# Fitting a nanobody to the surface of EspG

The surface covered by this nanobody is formed by two helical stretches and a loop on the ESX secretion-associated protein EspG from Pseudonocardiaceae. The contacts and outcomes described here all come from structure prediction rather than measurement, and real binding may differ.

Target sequence: MTLGAVHTDPVEISALEFDVLWEHFYGVDQMPLVLKVPSPGRTDEERKRIVRSVWDGLTRRGLGTPGDPHPHLLRLLNLLRRPDREIDGRLWLGGELRLLAAATADEAVLAMLWVGP

Starting nanobody: EVQLVESGGGLVQAGGSLRLSCAASGSTSNPIQSRWYRQAPGKQRELVASITIAGNTNYVDSVKGRFTISRDNAENTLYLQMNSLKPEDTAVYYCWDLLPTGGGREYWGQGTQVTVSS

The two are predicted to dock like this:
């Protein structure tokens, strides 16, 4: 998943990273339908291993520390949570590409989720 | 205008306790995340504890089991309960909020001094 806003560097995260970050910050709030990704982990123990692996990966990439993502990433996620205006779409480009453009006040984000064939 | 104001700092003997408060004024929104940072003289500012809008918490290893972060959303106030204080906890403590306005706006408090004597 690629997240980009005007005048900021784009951020790339996996579908699994998006799932874990969304649960961590927003809990029971629904993901945007177009960006909805699987939430793996059948048991509590399996889920804990996945969550730890996601945070370790984000830390290695300089996108935060465990439990505390970089504020830039968190701001991009917040624009997807409850935007005032949004446009979504699905394109077929040799595989499925899902798009969400979301805006609140004078801030906007474009999320691109490559699902594949 | 949003303002964050820390209170509850002071001088305490080692092994003692303090409770820091950070009151937010001018905001009606719950923060996406709140954090406590600290900065000792001659050192870089470090993250101490955090709490998300969903209530998930995190701590730096050196304070785990001694410090507890919490938030009263009705009073718009962030807390840090500091128990079993050590001289190495001596620092200026800052609160930080990321509010959901416009995707996210960061606000910092002015800081409160915590001094732990031997």
């Amino acid at each position: 998943m690629t997240l980009g806003a005007v005048h900021t560097d784009p951020v790339e995260i996996s579908a699994l990273e998006f799932d874990v970050l969304w649960e961590h910050f927003y809990g029971v709030d629904q993901m945007p339908l177009v960006l909805k990704v699987p939430s793996p982990g059948r048991t509590d123990e399996e889920r804990k291993r996945i969550v730890r692996s996601v945070w370790d990966g984000l830390t290695r990439r300089g996108l935060g520390t465990p439990g505390d993502p970089h504020p830039h990433l968190l701001r991009l996620l917040n624009l997807l949570r409850r935007p005032d205006r949004e446009i979504d779409g699905r394109l077929w480009l040799g595989g499925e590409l899902r798009l969400l453009a979301a805006a609140t006040a004078d801030e906007a984000v474009l999320a691109m989720l490559w699902v594949g064939p | 205008e949003v303002q964050l104001v820390e209170s509850g700092g002071g001088l305490v003997q080692a092994g003692g306790s303090l409770r820091l408060s950070c009151a937010a004024s001018g905001s009606t929104s719950n923060p996406i995340q709140s954090r406590w940072y600290r900065q000792a003289p001659g050192k870089q500012r470090e993250l101490v504890a955090s709490i998300t809008i969903a209530g998930n918490t995190n701590y730096v290893d050196s304070v785990k089991g001694r410090f507890t972060i919490s938030r009263d959303n009705a009073e718009n106030t962030l807390y840090l309960q500091m128990n079993s204080l050590k001289p190495e906890d001596t620092a200026v403590y800052y609160c930080w909020d990321l509010l959901p306005t416009g995707g996210g706006r960061e606000y910092w408090g002015q800081g409160t001094q915590v001094t732990v004597s031997s």

Residues are numbered sequentially along each chain, without an antibody numbering scheme. One target helix presents His24, Phe25 and Tyr26, mainly to the binder's CDR2 loop. The other presents Pro71, Leu74, Arg75 and Asn78, mainly to CDR3. The target loop around Asp68 meets CDR1, CDR2 and the framework.

Each design is made from the baseline, the best sequence up to that point, and compared with it.

## CDR2 and CDR3 against the helices

What does G104N do in CDR3, where the binder's Gly104 only grazes target Arg75 and Asn78?

Result: The design ranks worse, and the prediction cannot place it reliably. Glycine allows backbone shapes that other residues adopt less easily, and the loop may depend on that freedom.

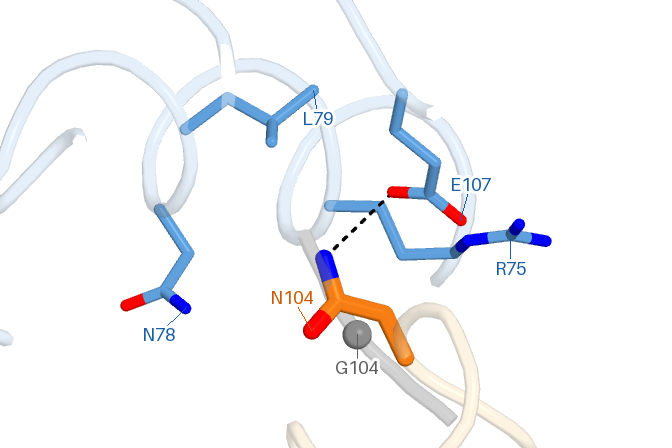
G104N near target Arg75, Asn78, Leu79 and Glu107, with the old residue in gray, the new side chain in orange and the target's residues in blue. In every panel, a dashed line is a polar contact in that particular model; some don't hold up in repeat predictions, and the text doesn't count them.

Ile53 in CDR2 lightly brushes target Phe25, Tyr26 and Arg81. How does the polar change I53Q fare?

Result: Predicted affinity holds about level, and Ile53 stays. Gln53 hydrogen-bonds to target Arg81. Elsewhere, binder Gln33 bonds to the backbone of target Gly67, binder Arg35 forms a salt bridge with target Asp68, and binder Ala54 meets target Tyr26. The contacts do not explain why these additions bring no advantage.

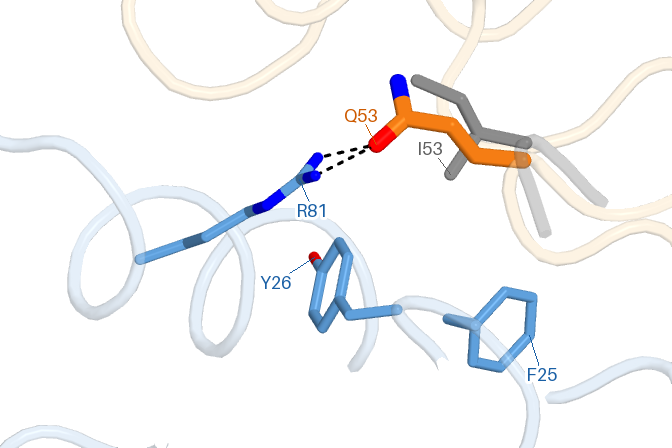
I53Q beside target Phe25, Tyr26 and Arg81.

The binder's Ala54 rests against target Phe25, and their backbones share a hydrogen bond. What happens when A54G removes its methyl group?

Result: The change is predicted to destabilize the complex, and no dependable binding arrangement emerges. Glycine probably gives up a small nonpolar contact and loosens the backbone that makes the bond.

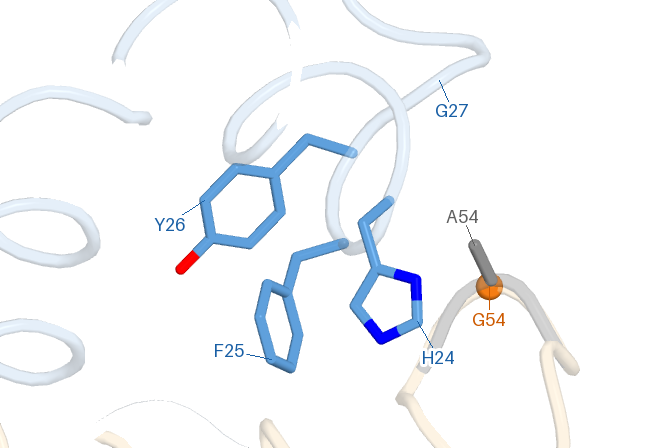
A54G with target His24, Phe25, Tyr26 and Gly27.

Gly102 in CDR3 is just within reach of target Leu79, Thr104 and Glu107. What comes of adding a large aromatic group with G102W?

Result: The design ranks about the same and is not kept. Trp102 lies against target Ala105. Binder Gln33 gains a bond to the backbone of target Gly67, while binder Ala54 loses its packing with target Phe25. This edge of the site seems to have room for bulk without rewarding it.

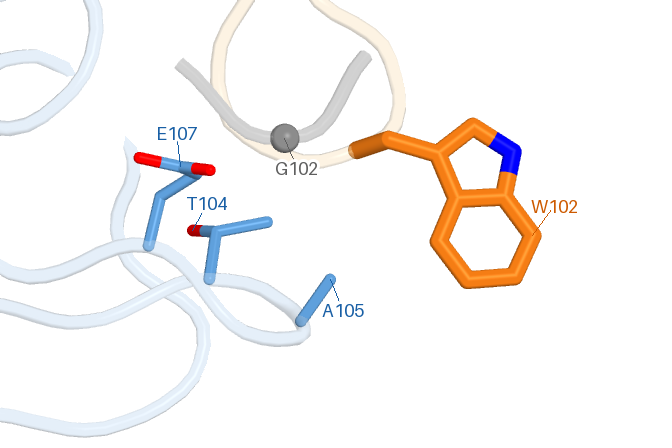
G102W near target Thr104, Ala105 and Glu107.

## CDR1 and the tip of CDR3

Arg35 in CDR1 hydrogen-bonds to the backbone of target Pro69. How does the complex respond to R35Y?

Result: Predicted affinity falls sharply, leaving the binder's position uncertain. A rigid ring probably cannot reproduce the reach of arginine, and the change also removes a positive charge near the target's acidic Asp68.

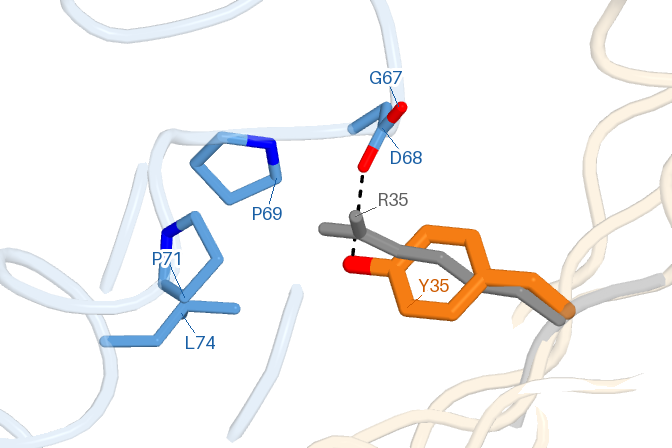
R35Y with target Gly67, Asp68, Pro69, Pro71 and Leu74.

What if G102R puts a positive charge at the binder's Gly102, which skims target Leu79, Thr104 and Glu107?

Result: By the score there is little difference, so the baseline stands. Arg102 leans on target Ala105, as tryptophan does, and forms no salt bridge with target Glu107. Binder Pro100 loses its backbone bond to target Asn78. The similar outcomes of two very different side chains suggest a permissive position.

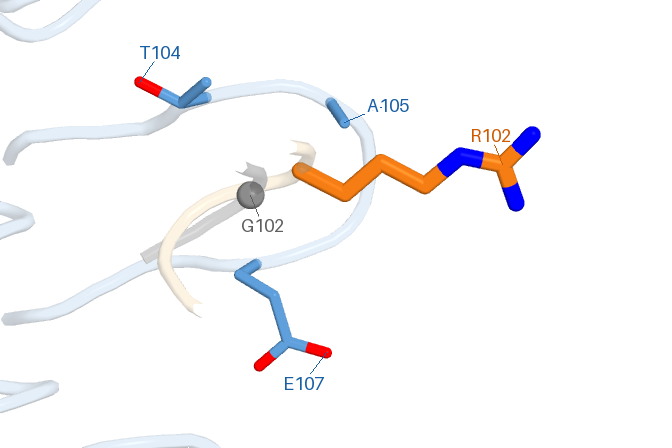
G102R near target Thr104, Ala105 and Glu107.

How does G104Y turn out, placing an aromatic ring where the binder's Gly104 has only faint contact with target Arg75 and Asn78?

Result: This design is far inferior by the score and has no trustworthy placement. Although tyrosine can stack against arginine, the likelier effect here is a disturbed loop shape, as with asparagine.

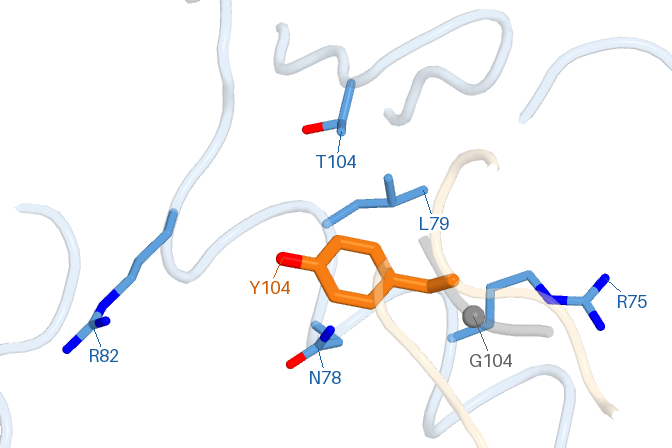
G104Y among target Arg75, Asn78, Leu79, Arg82 and Thor104.

Ile32 in CDR1 sits against target Leu74 and Asn78. What follows from trimming it with I32A?

Result: Predicted affinity is essentially unchanged, and Ile32 is retained. Ala32 still touches both residues. Binder Gln33 gains a bond to the backbone of target Gly67 and binder Ala54 reaches target Tyr26, but binder Pro100 and Gly103 lose their backbone bonds to target Asn78. A small nonpolar group appears sufficient, perhaps because these shifts offset one another.

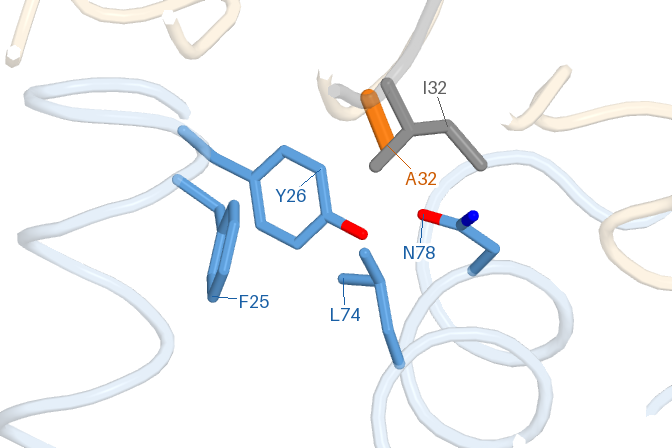
I32A with target Phe25, Tyr26, Leu74 and Asn78.

The backbone of the binder's Gly103 hydrogen-bonds to target Asn78. What is the effect of G103V?

Result: The design ranks far worse, and its contacts cannot be read with confidence. Valine branches close to the backbone, so it may crowd the target helix or resist the turn that presents this bond.

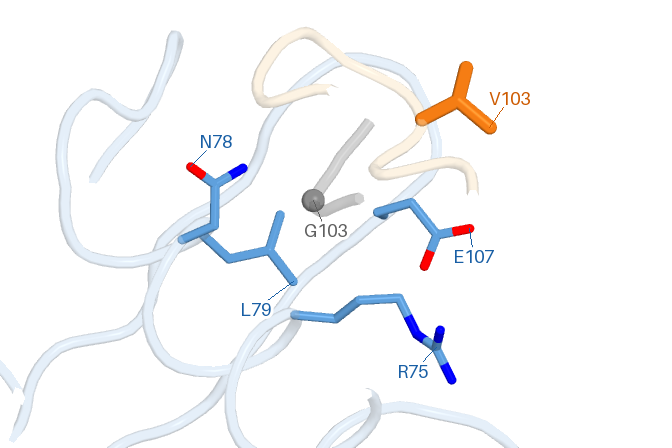
G103V laid onto the baseline's pose, with target Arg75, Asn78, Leu79 and Glu107.

Thr101 in CDR3 makes no consistent contact with the target. Where does T101S leave the design?

Result: It ranks better and becomes the baseline, so Ser101 is carried forward. Serine has no lasting target contact either, and the interface does not explain the gain. Removing the branch might help the loop settle, but that is conjecture.

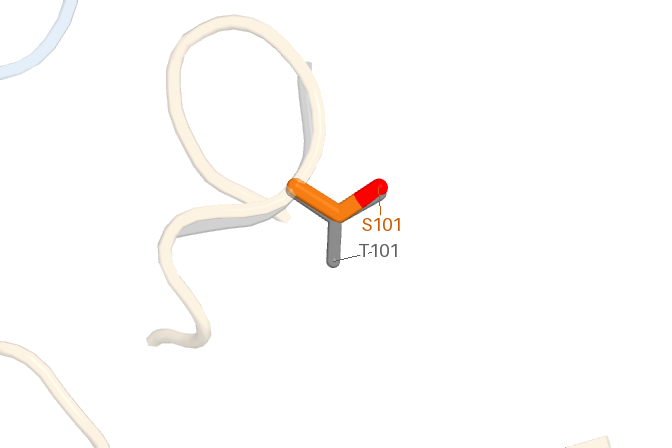
T101S, with no target residue close enough to be drawn.

## The flanks of CDR3 along the Leu74 helix

The binder's Leu98 nestles against target Leu74 and Arg75. What does L98E do by bringing a negative charge near that arginine?

Result: It is predicted to destabilize the complex severely, and no reliable pose is found. The likely cost of burying a carboxylate and losing nonpolar packing seems to outweigh any attraction to the arginine.

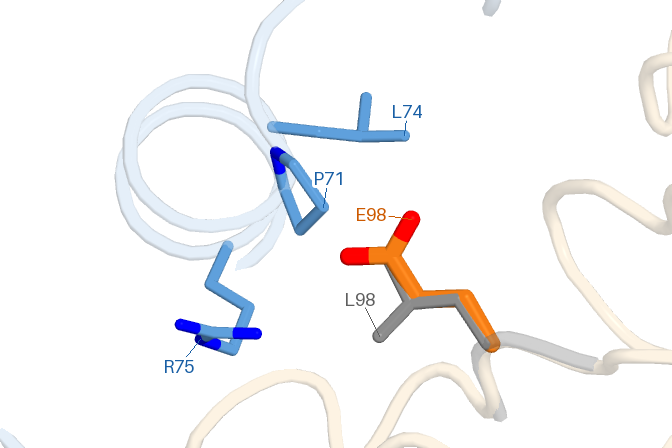
L98E laid onto the baseline's pose, with target Pro71, Leu74 and Arg75.

G104A adds only a methyl group where the binder's Gly104 brushes target Arg75 and Asn78. How does it compare with the baseline?

Result: Predicted affinity falls steeply. Ala104 presses on target Arg75, but binder Ile32 parts from target Leu74 and binder Pro100 loses its backbone bond to target Asn78. So large a penalty for so small a group suggests that the loop needs glycine's backbone geometry.

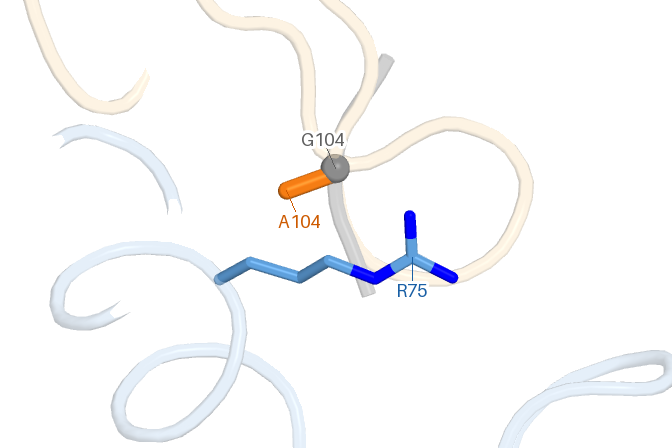
G104A beside target Arg75.

And what of G104I, which puts a larger nonpolar side chain at the same glancing contact with target Arg75 and Asn78?

Result: The design is inferior by the score. Ile104 packs against target Leu74 and Arg75, and binder Asn56 gains a bond to the backbone of target Glu23. However, binder Arg35 loses its bond to target Pro69, and binder Leu47 and Ser50 lose their contacts with target Asp68. The binder may shift to accommodate the side chain. Since alanine fares worse still, size alone cannot explain the preference for glycine.

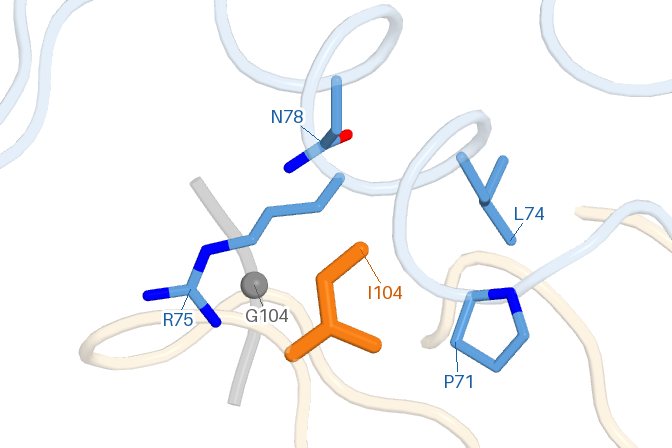
G104I with target Pro71, Leu74, Arg75 and Asn78.

## The nonpolar surface around target Phe25 and Leu74

Thr52 in CDR2 hydrogen-bonds to the backbone of target His24 and fits against both His24 and Phe25. What does T52M bring?

Result: The design ranks far below the baseline, with no well-defined binding position. Methionine lacks the hydroxyl for that bond and is probably too long for the space.

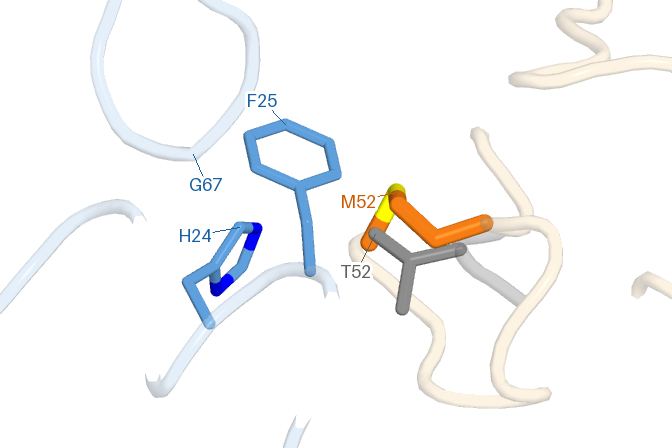
T52M with target His24, Phe25 and Gly67.

In the current baseline, the binder's Ile32 contacts target Tyr26, Leu74 and Asn78. How does the small, polar side chain of I32S perform?

Result: There is a large fall in predicted affinity, and the pose becomes uncertain. Alanine is similarly small and is tolerated, albeit in the earlier baseline, so the likelier problem is a hydroxyl in largely nonpolar surroundings.

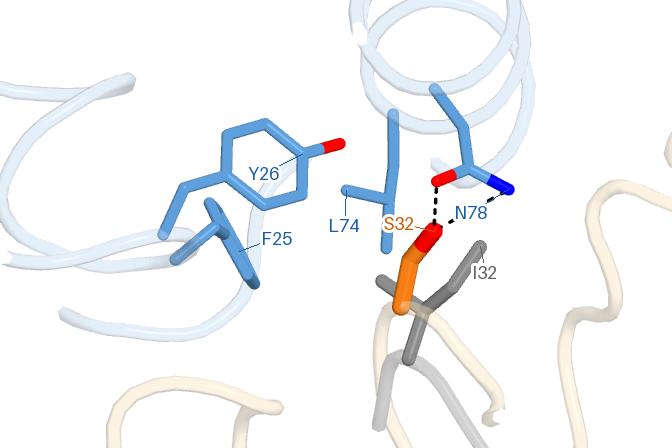
I32S with target Phe25, Tyr26, Leu74 and Asn78.

What happens when L98F sets an aromatic ring where the binder's Leu98 meets target Leu74 and Arg75?

Result: Predicted affinity rises strongly, and the change is kept. Phe98 holds both contacts and extends to target Asn78. Binder Ile32 trades target Leu74 and Asn78 for Phe25, and binder Arg35 packs against target Asp68. Binder Glu106 loses its salt bridge with target Arg75. The broad ring probably covers the helix face well enough to outweigh that loss.

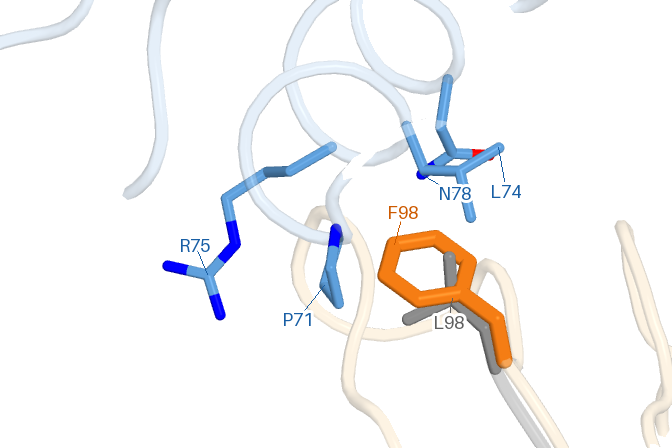
L98F with target Pro71, Leu74, Arg75 and Asn78.

## The interface as a whole

The best design combines T101S and L98F. It ranks far better than the starting nanobody, and its interface is predicted with confidence.

Final nanobody: EVQLVESGGGLVQAGGSLRLSCAASGSTSNPIQSRWYRQAPGKQRELVASITIAGNTNYVDSVKGRFTISRDNAENTLYLQMNSLKPEDTAVYYCWDFLPSGGGREYWGQGTQVTVSS

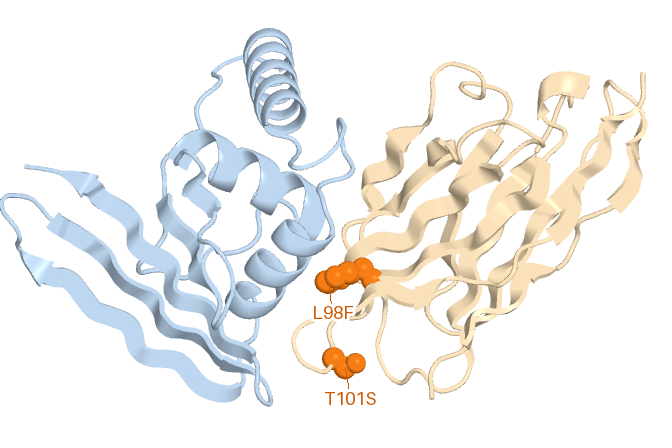
The final complex, with the target in pale blue, the binder in pale orange and the side chains changed by T101S and L98F as orange spheres.

On the target helix bearing Leu74 and Arg75, the predictions favor a broad nonpolar cover, supplied by binder Phe98 alongside Trp96. They disfavor glutamate at binder position 98, despite the nearby arginine. They also favor keeping binder Gly103 and Gly104, whose backbones bond to target Asn78 and Arg75 respectively in the final model. Every replacement tried for those glycines lowers predicted affinity. Serine is preferred to threonine at binder position 101, for reasons the contacts leave open.

Around target Asp68, the modelled interface is a polar network of binder Gln33, Arg35, Ser50 and Asn58, backed by Leu47. Only Arg35 is varied here, and its long, positively charged side chain is strongly preferred to tyrosine.

At the target's aromatic helix, the predictions favor a compact hydrogen-bonding residue at binder position 52, alanine over glycine at 54, and a nonpolar side chain at 32. The changes tried at the binder's peripheral positions 53 and 102 add contacts without improving the rank. Overall, the predictions favor enlarging the existing nonpolar contact at binder position 98 while preserving the polar network and the small residues that let the loops lie close to the target.